Nanobody variants against bacterial holo-[acyl-carrier-protein] synthase

Target synthase: MGVLGIGFDLVTVSEFAEQMDRPGTAMLDNFTPGERRDAATRSSDPARHFAARWAAKEAVIKAWSTSHFASPPVLPEMVHHLIEVVTDAWGRPGIRLRGDVAEYLMDARIHISLTHDGDMAGAFAVIESP

Starting nanobody: QVQLVESGGGLVQPGGSLRLSCAASGFTVGFHLTTWVRQAPGKGPEWIAVIHGDRIMIRTDSTKGRFTISRDNAKNTLYLQMTSLKPEDTALYYCAKVYVFVGRYEEEYRGPGTQVTVSS

The site centres on the target's Gly94–Leu97 strand, the Arg98–Gly99 loop and a helix bearing Asp100, Ala102 and Glu103, with Met106 and Arg109 beyond. The binder's CDR3 lies along the strand, while CDR1 and CDR2 face the helix. Numbering is sequential along each chain and follows no antibody scheme. All structures and binding effects are computed estimates, not measurements.

1. Carrying H52N/G103L, the binder is predicted to bind far worse than the start, which remains the working design. His52 in CDR2 originally rests against target Gly99, Asp100 and Glu103 and hydrogen-bonds to Glu103, while Gly103 in CDR3 grazes target Met106, Ala108 and Arg109. The variant cannot be placed reliably. Asparagine may lose the histidine's contacts, or leucine may crowd the interface.

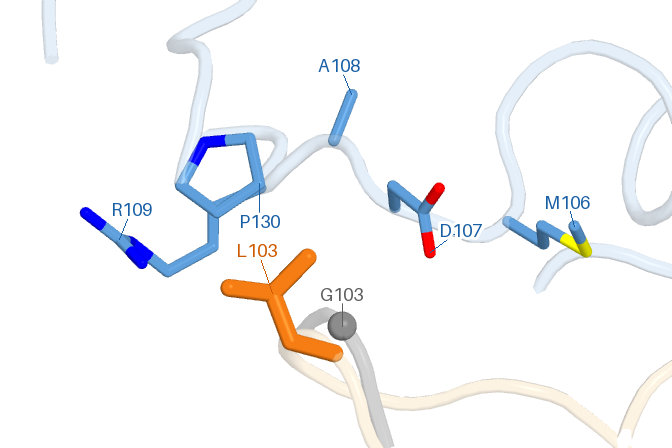
G103L overlaid on the earlier pose, with the old residue gray, the new one orange and target residues, including Met106, Ala108 and Arg109, blue. Only one of the repeated predictions is pictured each time, with dashes for its possible hydrogen bonds; the text counts only contacts that most of the models share.

2. Once H32Y is in place, the binder is expected to bind more tightly, and this becomes the working design. His32 in CDR1 has no consistent partner, whereas tyrosine lies against target Leu82 and Arg98, so its longer reach probably helps. Binder His52 also gains a hydrogen bond to target Asp100. Binder Val100 trades packing against target Leu97 for Met106, which binder Met57 releases.

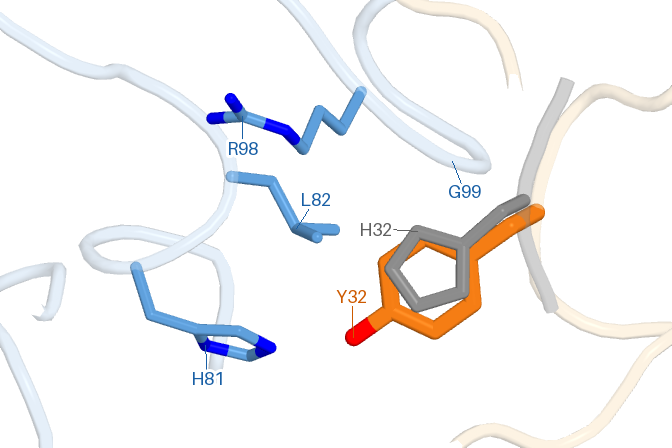
H32Y with target His81, Leu82, Arg98 and Gly99.

3. The prediction for Y99L is much worse binding. Tyr99 in CDR3 hydrogen-bonds to target Arg96 and lies against both Arg96 and Arg98; with leucine, no dependable binding mode emerges. These arginines likely favour an aromatic face and a polar tip, and leucine offers neither.

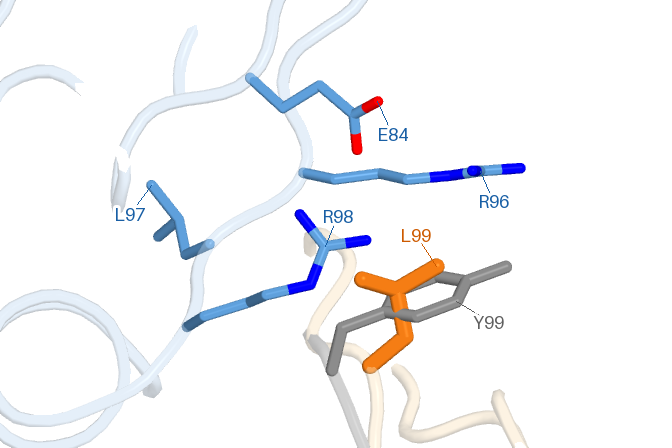
Y99L overlaid on the earlier pose, beside target Arg96 and Arg98.

4. Under R104F, the modelled interaction is strongly disfavoured. Arg104 in CDR3 only brushes target Met106, yet the variant has no clear position on the target. The contacts do not explain so large a loss.

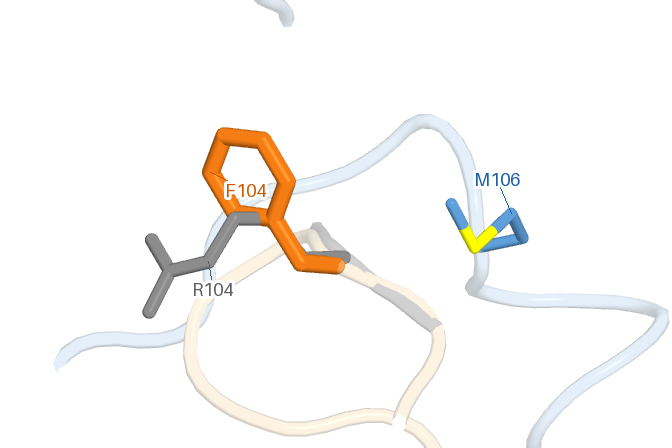
R104F overlaid on the earlier pose, near target Met106.

5. With F101T, predicted binding is severely impaired. Phe101 in CDR3 covers target Gly94, Ile95 and Arg96, and the variant's placement is uncertain. Glycine leaves room for a ring to lie close to the strand, a space threonine is probably too small to fill.

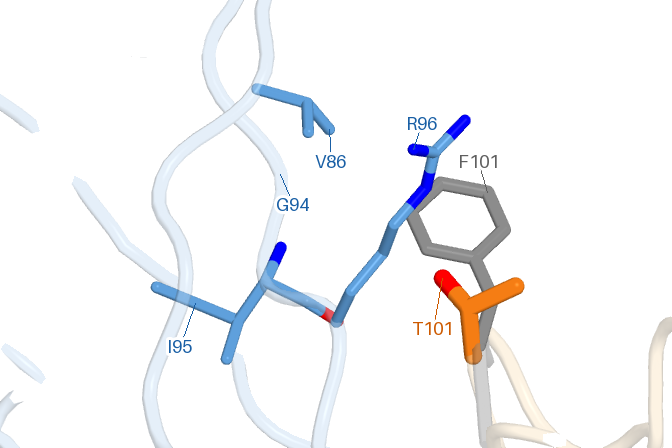
F101T overlaid on the earlier pose, with target Val86, Gly94, Ile95 and Arg96.

6. Once F31D is introduced, computed binding is tighter, and the mutation joins the working design. Both side chains at this CDR1 position merely skim target Gly99 and Asp100, so the contacts leave the gain unexplained. A polar residue may simply suit the interface rim better.

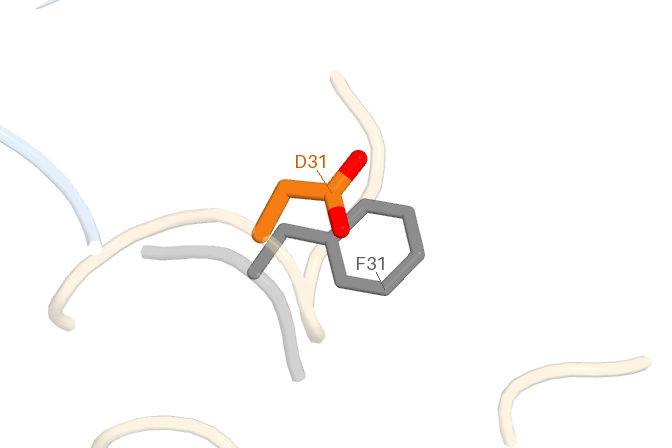
F31D, with no target residue close enough to be drawn.

7. For Y32V/H52R/V100F, the forecast is far weaker binding, with no trustworthy complex. The mutations remove the ring against target Leu82 and Arg98 and the histidine bonded to target Asp100 and Glu103. They also enlarge CDR3's Val100, which fits against target Ala102 and Met106 while its backbone hydrogen-bonds to that of Leu97. Lost contacts or crowding could each be responsible.

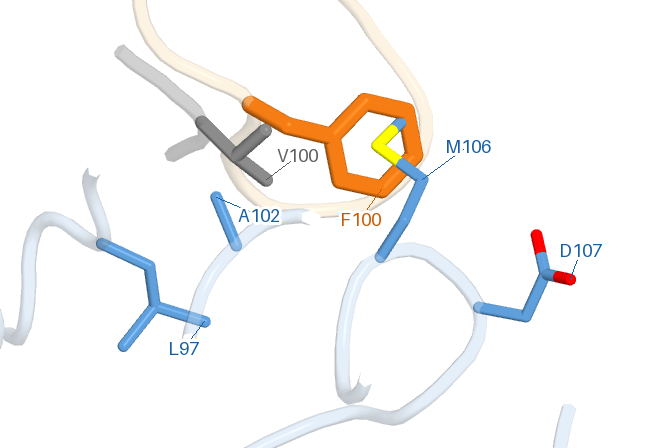
V100F overlaid on the earlier pose, with target Leu97, Ala102 and Met106.

8. Under V102Q/G103I/E108Y, binding is predicted to be heavily disfavoured. In the working design's CDR3, Val102 and Gly103 lightly touch target Arg109 and Met106 respectively, and Glu108 forms a salt bridge with target Arg98. The variant's geometry is unresolved. Losing the charge pair is a plausible cause, as is the bulk replacing glycine.

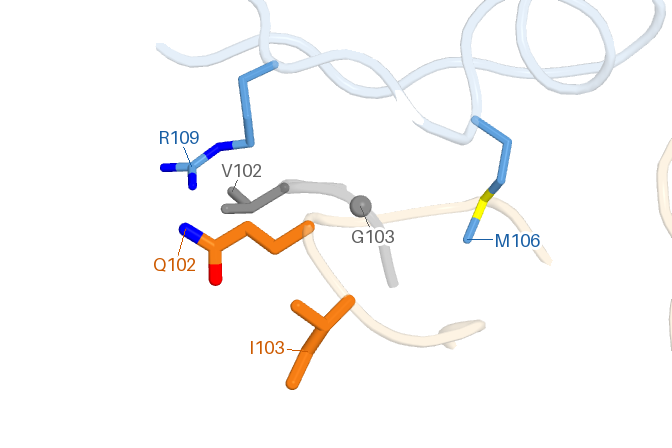
G103I/V102Q overlaid on the earlier pose, near target Met106 and Arg109.

9. Carrying Y32R/L33H/H52Y, the binder is greatly impaired in modelled binding and finds no convincing fit. Arginine replaces the ring beside target Arg98, where it may be repelled. Polar histidine replaces the CDR1 leucine on target Ala102, and a larger ring replaces the histidine bonded to target Asp100 and Glu103. Their effects cannot be separated.

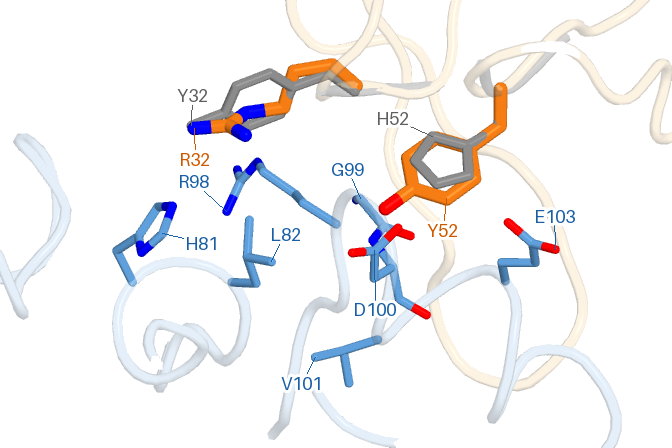
H52Y/Y32R overlaid on the earlier pose, with target Leu82, Arg98, Asp100 and Glu103.

10. Once E108Q is made, the binder is expected to hold the target much more loosely, and its orientation becomes uncertain. Glutamine keeps roughly the shape of Glu108 but lacks the charge that pairs with target Arg98. So conservative a change suggests that the salt bridge itself matters.

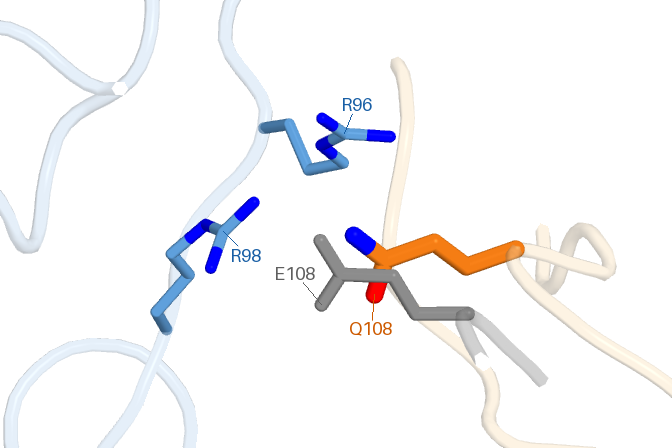
E108Q with target Arg96 and Arg98.

11. F101N comes out far worse in predicted binding. Binder Phe101 here touches target Val86 as well as Gly94, Ile95 and Arg96, while asparagine's contacts cannot be assigned with confidence. As with threonine, a small polar side chain seems a poor substitute for the broad hydrophobic ring.

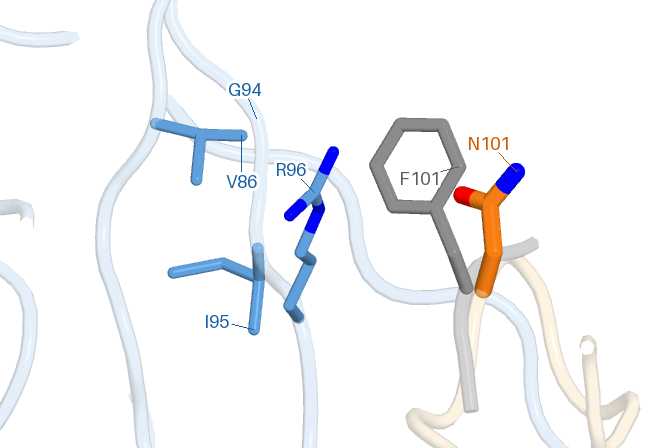
F101N with target Val86, Gly94, Ile95 and Arg96.

12. Under L33F/V102Q, the computed interaction is favoured, and both mutations enter the working design. Phe33 keeps leucine's contact with target Ala102 and extends to Glu103. Gln102 exchanges valine's glancing contact with target Arg109 for a hydrogen bond to the backbone of Ile110. Either could supply the gain, which comes despite binder Arg104 approaching the like-charged target Arg109. Gln102 was also in design 8, which suggests that its companions caused that loss.

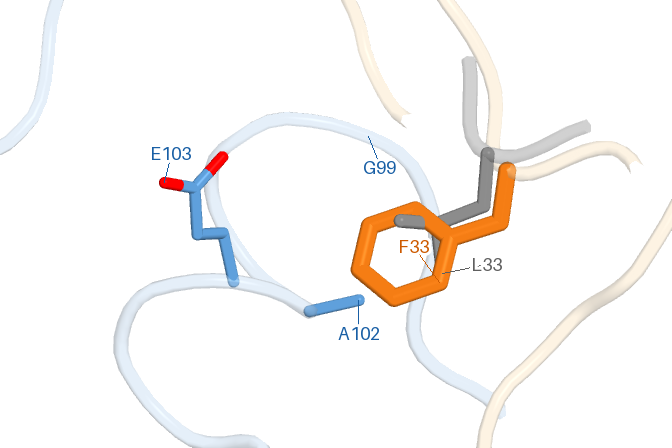
L33F with target Gly99, Ala102 and Glu103.

13. Carrying M57I/I58Y/Y105F, the binder is improved in predicted binding, and all three are kept. In CDR2, Ile57 retains methionine's contact with target Glu103 and adds Met106, while position 58 has no lasting contact before or after. In CDR3, Phe105 gives up tyrosine's contact with target Met106, which binder Phe33 now reaches. Hydrophobic repacking around that methionine may explain the gain, though no mutation is tested alone.

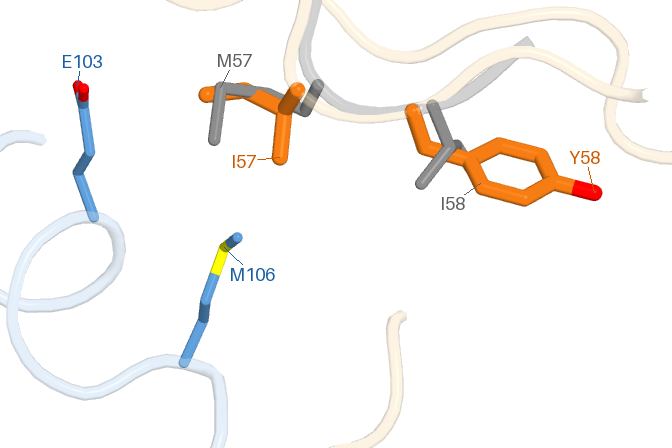
M57I/I58Y with target Glu103 and Met106.

14. Once F33I is in place, the binder is expected to bind about as before, and the working design keeps Phe33. Isoleucine holds target Ala102 but loses Glu103 and Met106. Binder His52 switches its hydrogen bond from target Glu103 to the Asp100 backbone, binder Tyr32 regains target Leu82, and binder Gly103 makes a backbone hydrogen bond with target Ala108. These shifts may offset the lost packing.

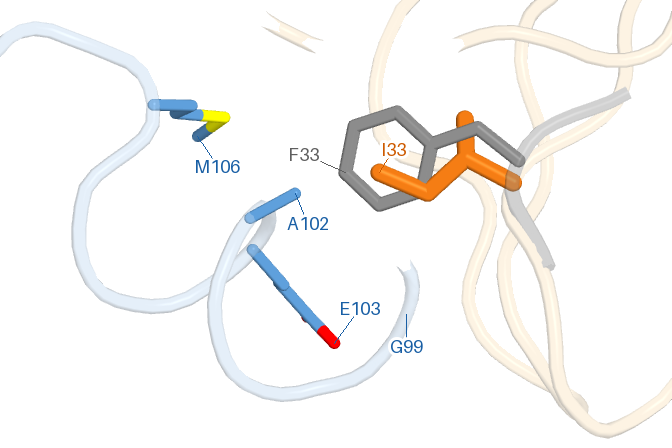
F33I with target Ala102, Glu103 and Met106.

15. The prediction for Y99Q/V100Y/Q102F is much poorer binding, without a reliable arrangement of the two proteins. Gln99 removes the ring from target Arg96 and Arg98, Tyr100 may overfill the space by target Ala102 and Met106, and the Phe102 side chain cannot hydrogen-bond to target Ile110. Any of these could dislodge CDR3.

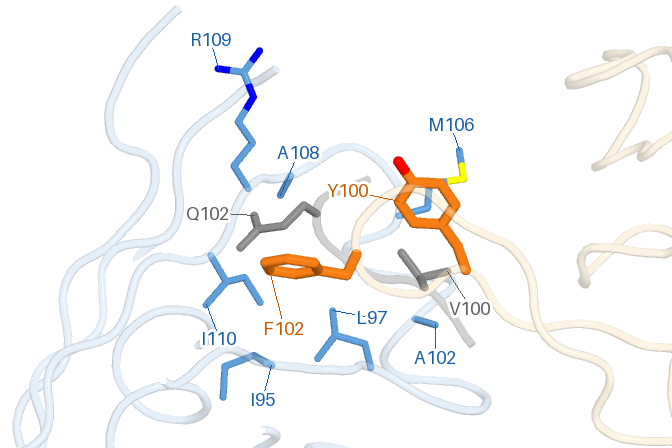
V100Y/Q102F with target Leu97, Ala102, Met106 and Ile110.

16. Under Y32L/V98L/F101R, modelled binding is sharply disfavoured, and the binder's placement is doubtful. Leu32 removes a ring from target Arg98, which CDR3's Val98 only grazes. Arg101 puts a positive charge where phenylalanine lay against target Arg96. The loss agrees with the other replacements of binder Phe101, but cannot be assigned to that position alone.

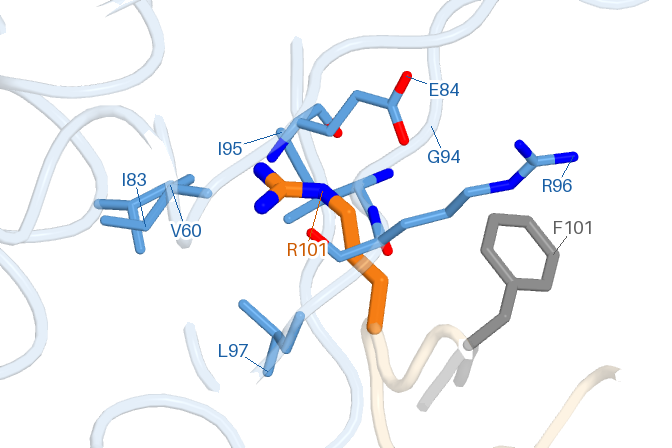
F101R overlaid on the earlier pose, with target Gly94, Ile95 and Arg96.

17. With Y32W/H52Y/E108Q, predicted binding is greatly impaired. Trp32 still lies against target Arg98, and Tyr52 keeps histidine's packing but hydrogen-bonds to the side chain and backbone of target Asp100 instead of Glu103. Binder Gly103 gains a backbone bond to target Ala108, while binder Phe33 loses target Met106. Gln108 reduces the salt bridge with target Arg98 to a hydrogen bond, a likely contributor given design 10.

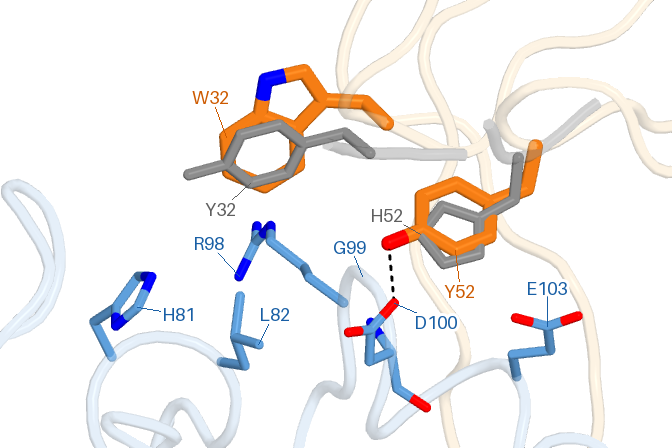
H52Y/Y32W with target Arg98, Gly99, Asp100 and Glu103.

The best overall is design 13, which carries F31D/H32Y/L33F/M57I/I58Y/V102Q/Y105F. It is predicted to bind far better than the start, and its interface is modelled with confidence.

Final nanobody: QVQLVESGGGLVQPGGSLRLSCAASGFTVGDYFTTWVRQAPGKGPEWIAVIHGDRIIYRTDSTKGRFTISRDNAKNTLYLQMTSLKPEDTALYYCAKVYVFQGRFEEEYRGPGTQVTVSS

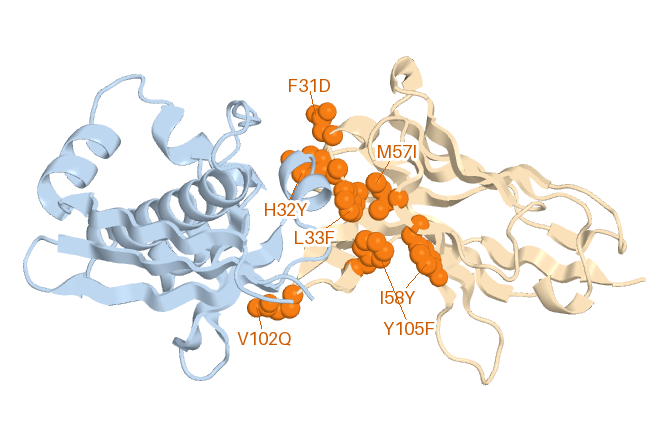
The final complex, with the target pale blue, the binder pale orange and side chains that differ from the start as orange spheres.

The predictions favour a CDR3 fitted closely to the target's strand. Binder Phe101 supplies a hydrophobic ring over target Gly94–Arg96, and a compact Val100 pairs its backbone with target Leu97. Target Arg96 and Arg98 are best met by the binder's aromatic Tyr99, with Tyr32 and a negatively charged Glu108 also engaging Arg98.

Around the target's helix and Met106, the favoured binder has hydrophobic side chains at 33 (phenylalanine or isoleucine) and 57, with His52 and Arg55 as polar partners for target Glu103. Binder Asp31 is preferred to phenylalanine at the rim, and Gln102 can bond to the target backbone. Positions 52, 57 and 102 change only in combinations and Arg55 is never varied, so those preferences are less certain.

The predictions argue most clearly against losing the binder's rings at 99 or 101, neutralising Glu108, or replacing Arg104 with phenylalanine. Replacing His52 or adding bulk at 100 or 103 also looks risky, though that evidence comes only from combined mutations.